Researcher: Which surface of the target does the binder cover, and what are the starting sequences?

Modeller: An antibody Fv covers an exposed loop, neighbouring strands and an arginine-bearing stretch of a Lar family restriction alleviation protein from Serratia. All structures and binding effects here come from computational prediction, not measurement.

Researcher: The target sequence is: MANSELKPCPFCGGKSTPPENVALYYNPQVWETRCKKCQLIMRGKTKKSLIEAWNRRTSDNEAHHEE

The starting Fv is: VH: QVQLVQSGAEVKKPGSSVKVSCKASGGTISNYVISWVRQAPGQGLEWMGWIYQSFWATNYAQKFQGRVIITADESSNTAYMELNSLKSEDTAVYYCAKIKVEFDKKSDTNLLDGMDIWGQGTMVTVSS VL: DIVLTQTPLSLPVSLGDQASISCRSSQSVVDSYGNTFLHWYLQKPGQSPKLLIYKASNRASGVPDRFSGSGSGTDFTLKISRVEAEDLGVYFCSQNVEYLHYTFGAGTKLELK

Modeller: H: and L: mark the antibody's heavy and light chains, each numbered sequentially. Unprefixed residues belong to the target.

Researcher: The first trial puts glutamate in place of H:Leu112. What happens?

Modeller: This CDR-H3 leucine packs against target Phe11. With the swap, the design ranks far worse, and no reliable pose emerges. Burying a charge against an aromatic ring is probably too costly.

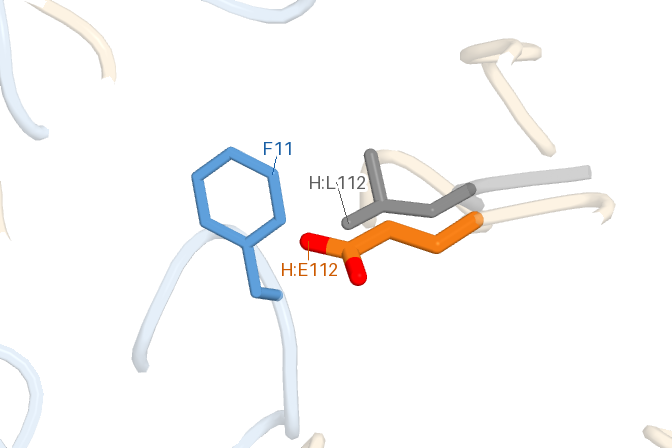
Glutamate in place of H:Leu112 near Phe11, with the old side chain gray, the new one orange and target residues blue. Each close-up shows one of several predicted models, with close polar atoms joined by dashes; the text follows the consensus of the predictions, so the two can differ.

Researcher: What about tyrosine in place of H:Ser54, glutamate in place of H:Trp56 and alanine in place of L:Leu100?

Modeller: In CDR-H2, the serine has a backbone hydrogen bond with Arg56, and the tryptophan lies against Arg43 and Lys45. The CDR-L3 leucine touches Phe11 and Cys38. Predicted affinity decreases, and the pose is uncertain. Glutamate's charge may not make up for lost packing, but no single swap can be blamed.

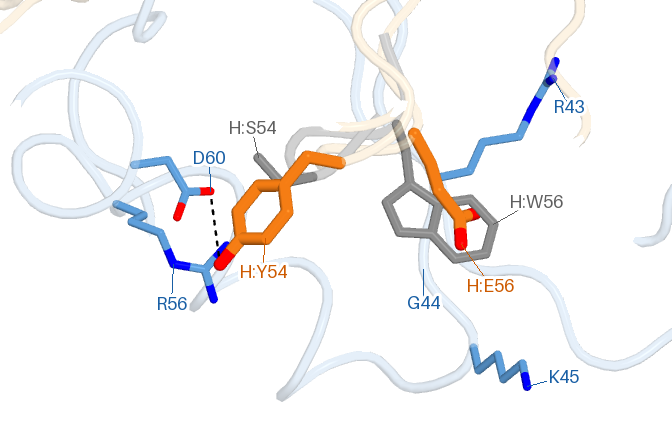
Glutamate in place of H:Trp56 and tyrosine in place of H:Ser54, with target Arg43, Lys45 and Arg56.

Researcher: And alanine in place of H:Tyr52, valine in place of H:Leu112 and aspartate in place of L:Tyr99?

Modeller: Both heavy-chain residues rest on Phe11, while L:Tyr99 grazes Cys38. The variant ranks lower, without a dependable pose. Shrinking two neighbours of Phe11 together might leave it poorly covered, though the aspartate could also matter.

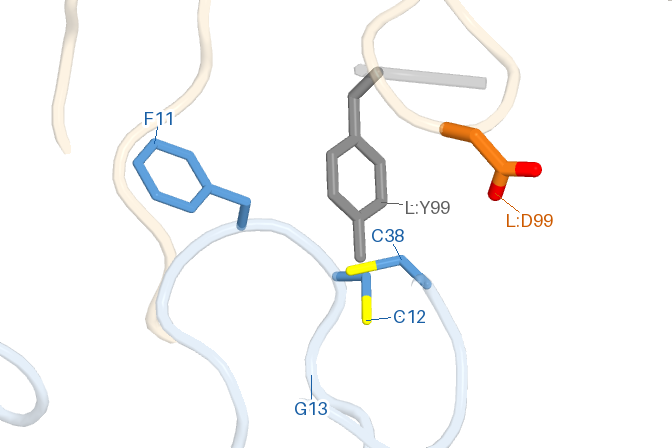
Aspartate in place of L:Tyr99, overlaid on the earlier pose, near target Phe11 and Cys38.

Researcher: How do lysine in place of H:Tyr32 and arginine in place of H:Lys98 fare?

Modeller: The CDR-H1 tyrosine brushes Asp60, with which H:Lys98 forms a salt bridge. This pair ranks worse, so the starting design remains the current lead. Positive charge near Asp60 looks sensible, but the pose is too uncertain to explain the result.

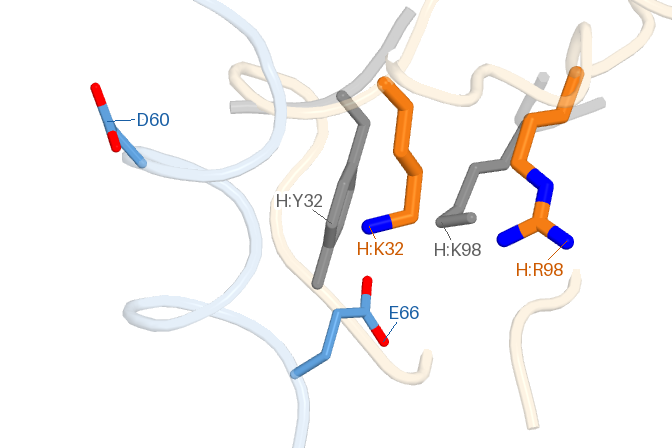
Arginine in place of H:Lys98 and lysine in place of H:Tyr32, with target Asp60 and Glu66.

Researcher: Suppose we have glutamate in place of H:Phe103, phenylalanine in place of H:Leu112 and tryptophan in place of L:Leu100?

Modeller: H:Phe103 lies against Arg57, and both leucines contact Phe11. Predicted affinity decreases, with no trustworthy placement. The larger rings may crowd Phe11, or Arg57 may lose useful aromatic packing.

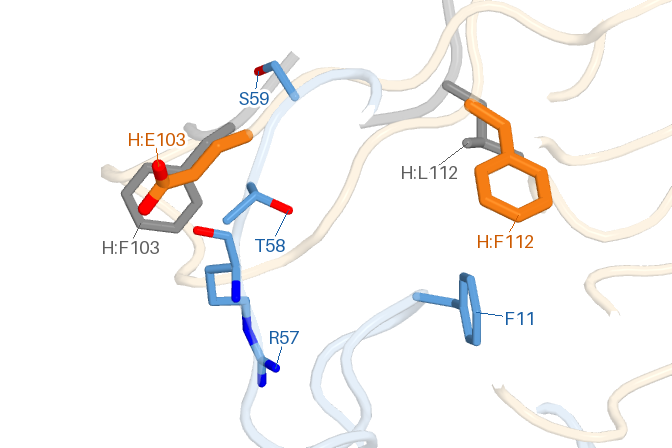
Glutamate in place of H:Phe103 and phenylalanine in place of H:Leu112, with target Phe11 and Arg57.

Researcher: What comes of aspartate in place of H:Thr58, tyrosine in place of H:Asn110 and glutamine in place of L:Leu100?

Modeller: The threonine only skims Leu40. The asparagine hydrogen-bonds to the Pro10 and Thr58 backbones and touches Phe11 and Arg57, while the leucine meets Phe11 and Cys38. The design ranks higher and becomes the current lead.

The pose shifts. H:Asp58 forms a salt bridge with Arg43 and pairs its backbone with Ile41, as H:Trp56 now does with Arg43. H:Tyr110 keeps the Pro10 bond, packs against Pro10, Phe11 and His65, and bonds to the Arg56 backbone. L:Gln100 both touches Phe11 and bonds to its backbone. H:Lys98 and H:Val101 lose their salt bridge and backbone pairing with Asp60. Better pairing along the target's strand plausibly outweighs that loss, but the swaps share the credit.

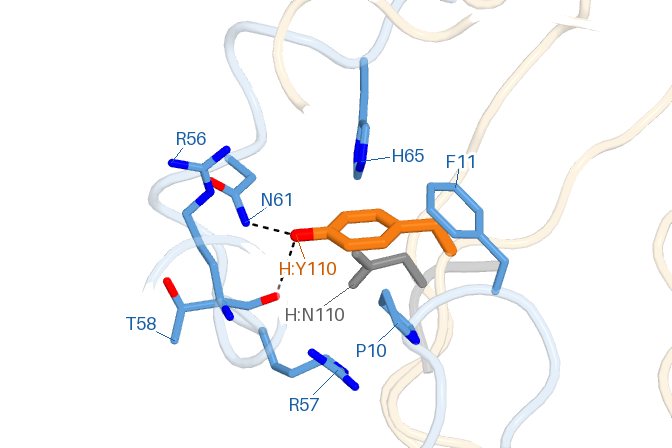
Tyrosine in place of H:Asn110, with target Pro10, Phe11, Arg56 and His65.

Researcher: From there, what about aspartate in place of H:Asn59, tyrosine in place of H:Asp108 and alanine in place of H:Leu112?

Modeller: H:Asn59 bonds to the Cys38 backbone and touches Leu40. H:Asp108 holds Arg57 through a salt bridge, packing and a backbone hydrogen bond, and H:Leu112 covers Phe11. The combination ranks far lower and has no convincing pose. It removes a hydrogen-bond donor, a charge partner and hydrophobic bulk, any of which could matter.

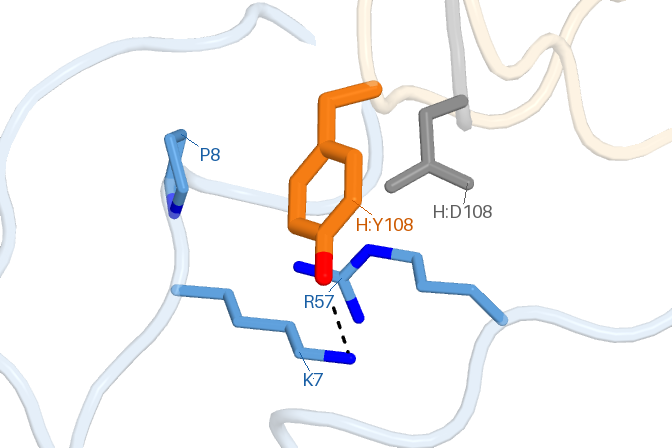
Tyrosine in place of H:Asp108, with target Lys7, Pro8 and Arg57.

Researcher: And serine in place of H:Tyr52 with isoleucine in place of L:Glu98?

Modeller: The tyrosine contacts Phe11, whereas the glutamate has no lasting target contact. Predicted affinity increases, and both swaps join the current lead. Neither new residue steadily touches the target. H:Phe55 moves onto Phe11 and off Arg56, H:Trp50 leaves Phe11, H:Thr109 reaches Cys12 and L:Tyr99 reaches Gln39. The benefit may come from this repacking, and cannot be assigned to either swap.

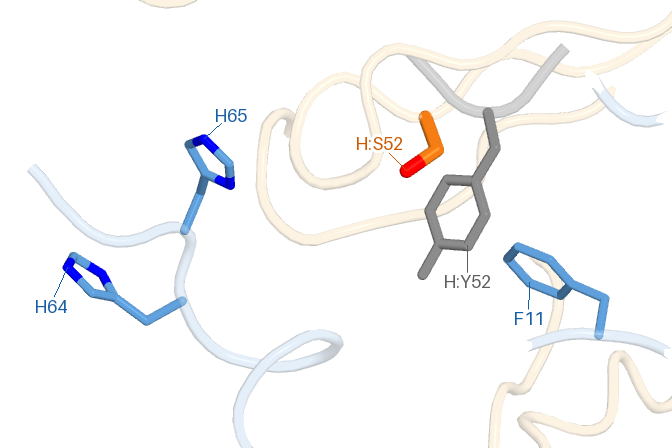
Serine in place of H:Tyr52, with target Phe11, His64 and His65.

Researcher: What happens with asparagine in place of H:Thr109 and histidine in place of L:Tyr99?

Modeller: The threonine sits against Pro10, Phe11 and Cys12, and the tyrosine against Cys38 and Gln39. This version ranks worse. Asparagine keeps the same partners, but histidine retains only Cys38. Shorter reach there, or a more polar group against the nonpolar loop, may be responsible.

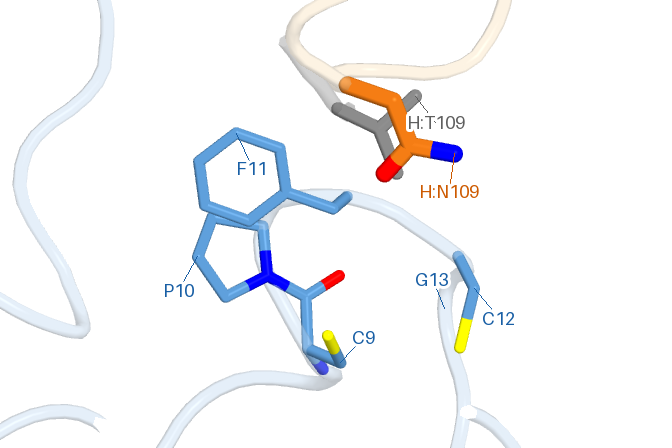
Asparagine in place of H:Thr109, with the target loop from Cys9 to Gly13.

Researcher: How about alanine in place of H:Ser54 and tyrosine in place of H:Val101?

Modeller: Neither old residue holds a steady contact in the current lead. The result ranks lower. Alanine stays clear of the target, and tyrosine just grazes Asn61, His65 and Glu66. The pose moves, adding packing on Phe11, Leu40 and Met42 but losing it on Cys12 and Gln39. These contacts offer no clear explanation.

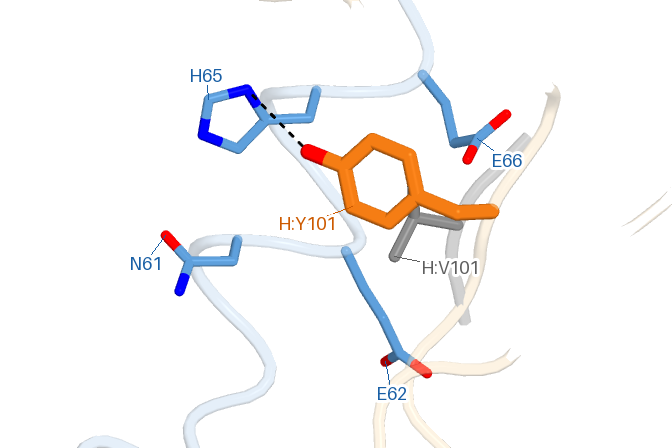
Tyrosine in place of H:Val101, with target Asn61, His65 and Glu66.

Researcher: Consider glutamate in place of both H:Asp108 and H:Thr109, with histidine in place of H:Tyr110.

Modeller: The aspartate pairs with Arg57, and the threonine covers Pro10 through Cys12. The tyrosine contacts Pro10, Phe11 and Asn61 and bonds to the Arg56 and Thr58 backbones. Predicted affinity decreases sharply. H:Glu108 loses the salt bridge despite keeping the charge, and H:His110 loses the Arg56 and Thr58 bonds. H:Glu109 gains a bond to the Gly13 backbone, apparently too little compensation. Side-chain length and geometry probably matter here.

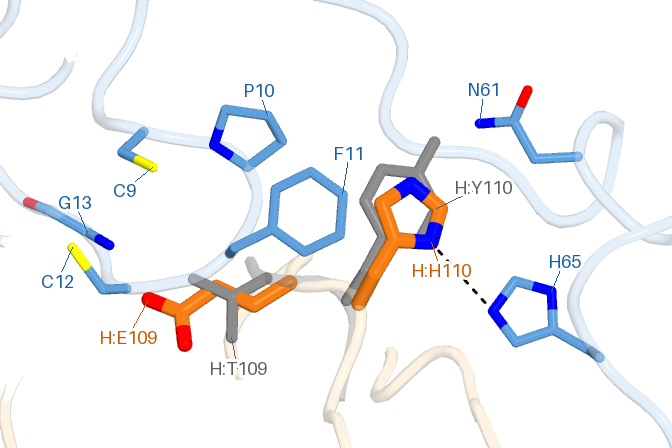
Histidine in place of H:Tyr110 and glutamate in place of H:Thr109, with target Pro10, Phe11, Gly13 and Asn61.

Researcher: What does glycine in place of L:Val97 do alone?

Modeller: This CDR-L3 valine makes no steady target contact. The design ranks better and takes over as the current lead. Glycine makes none either, but H:Ala57 gains Met42, and the H:Asp58 bond to Ile41 and H:Asn59 bond to Cys38 return. H:Thr109 leaves Cys12, and L:Tyr99 leaves Cys38 and Gln39. Glycine's backbone freedom may let the loops settle better against the strand.

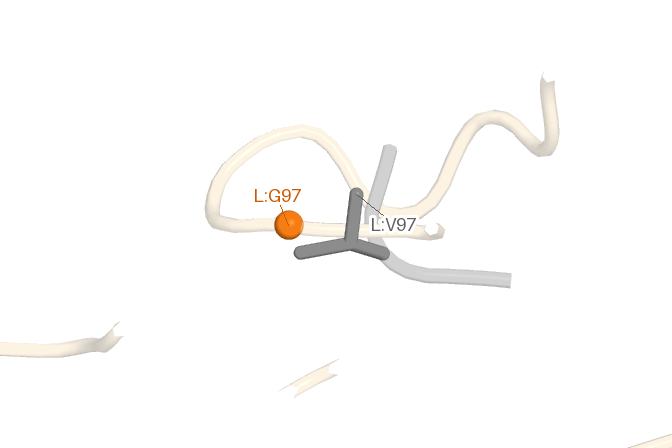
Glycine in place of L:Val97, with no target residue near enough to draw.

Researcher: And leucine in place of H:Thr28, alanine in place of H:Asn59 and phenylalanine in place of H:Leu112?

Modeller: H:Thr28 has no stable contact, H:Asn59 engages Cys38 and Leu40, and H:Leu112 touches Phe11. The variant ranks lower. H:Leu28 adds no contact and H:Phe112 still meets Phe11, but alanine loses both of the asparagine's partners. The nearby Met42 packing and Ile41 bond also disappear, suggesting a loosened strand interface, though the alanine's effect is not isolated.

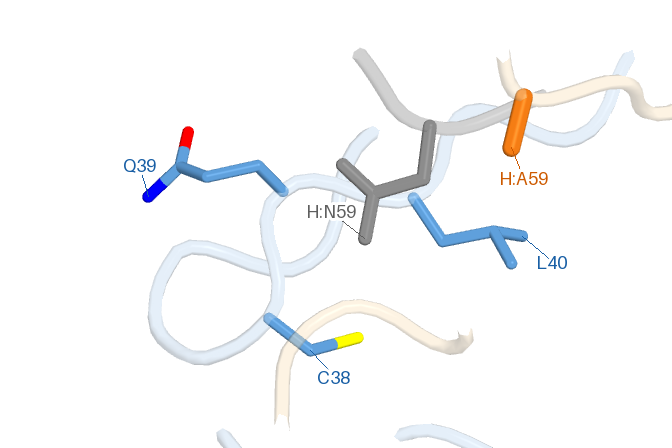
Alanine in place of H:Asn59, with target Cys38, Gln39 and Leu40.

Researcher: What about tyrosine in place of H:Asp108 by itself?

Modeller: The aspartate still forms its salt bridge with Arg57. Predicted affinity decreases. Tyrosine keeps the packing and backbone hydrogen bond but cannot supply the charge, and H:Tyr110 loses its Arg56 bond. The salt bridge likely helps position this part of CDR-H3.

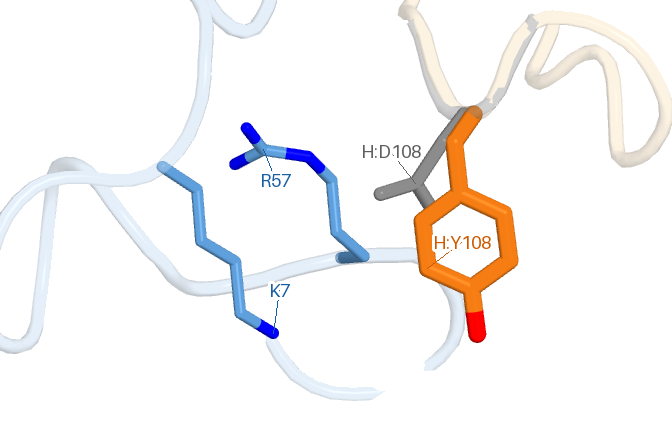
Tyrosine in place of H:Asp108, with target Lys7 and Arg57.

Researcher: And tryptophan in place of both H:Phe103 and H:Asp108, with histidine in place of L:Tyr99?

Modeller: The phenylalanine touches Arg57 and Thr58, the aspartate pairs with Arg57, and the tyrosine now rests on Lys37. This ranks worse than the current lead. Both tryptophans contact Arg57, and histidine bonds to the Lys37 backbone. However, the salt bridge and Thr58 packing vanish, and H:Tyr110 lets go of Arg56 and Arg57. Aromatic bulk again seems a poor substitute for the charge pair.

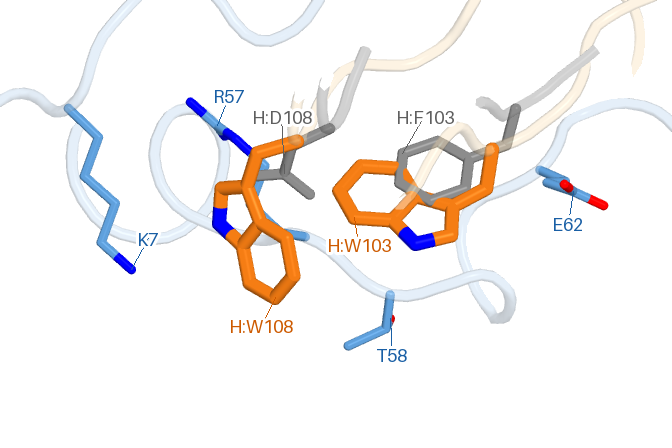
Tryptophan in place of H:Phe103 and H:Asp108, with target Arg57 and Thr58.

Researcher: Which design is best overall?

Modeller: The one carrying H:Ser52, H:Asp58, H:Tyr110, L:Gly97, L:Ile98 and L:Gln100. It ranks far higher than the start, with a confidently predicted interface.

Its sequence is: VH: QVQLVQSGAEVKKPGSSVKVSCKASGGTISNYVISWVRQAPGQGLEWMGWISQSFWADNYAQKFQGRVIITADESSNTAYMELNSLKSEDTAVYYCAKIKVEFDKKSDTYLLDGMDIWGQGTMVTVSS VL: DIVLTQTPLSLPVSLGDQASISCRSSQSVVDSYGNTFLHWYLQKPGQSPKLLIYKASNRASGVPDRFSGSGSGTDFTLKISRVEAEDLGVYFCSQNGIYQHYTFGAGTKLELK

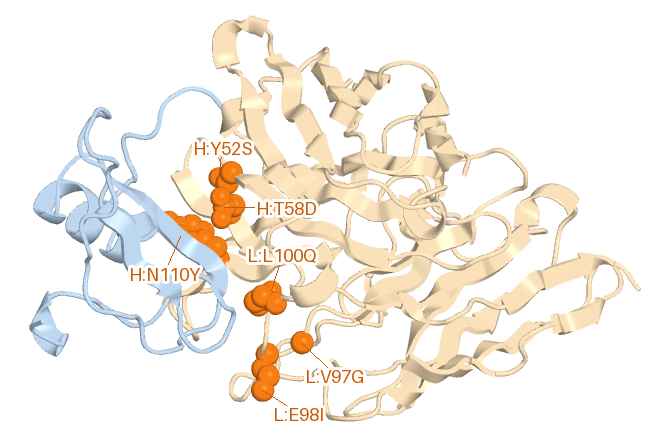
The final complex, with the target pale blue, the binder pale orange and changed side chains as orange spheres.

Researcher: So what does this target want from a binder?

Modeller: The predictions favor a nonpolar surround for Phe11, supplied by H:Trp50, H:Phe55, H:Thr109, H:Tyr110 and H:Leu112, with L:Gln100 bonding to its backbone. Along the strand, they favor backbone pairing and packing by H:Trp56, an aspartate at H:58 facing Arg43, and an asparagine at H:59 reaching the Cys38 backbone. Arg57 is best matched by the short, acidic H:Asp108 beside the aromatic H:Phe103, while H:Tyr110 reaches the neighbouring backbone. Small residues can help indirectly, as glycine does at L:97, and possibly serine at H:52.

The clearest things to avoid are a negative charge at H:112 and loss of the H:Asp108 salt bridge. Evidence for most other positions comes from grouped swaps or contacts alone, and is less certain.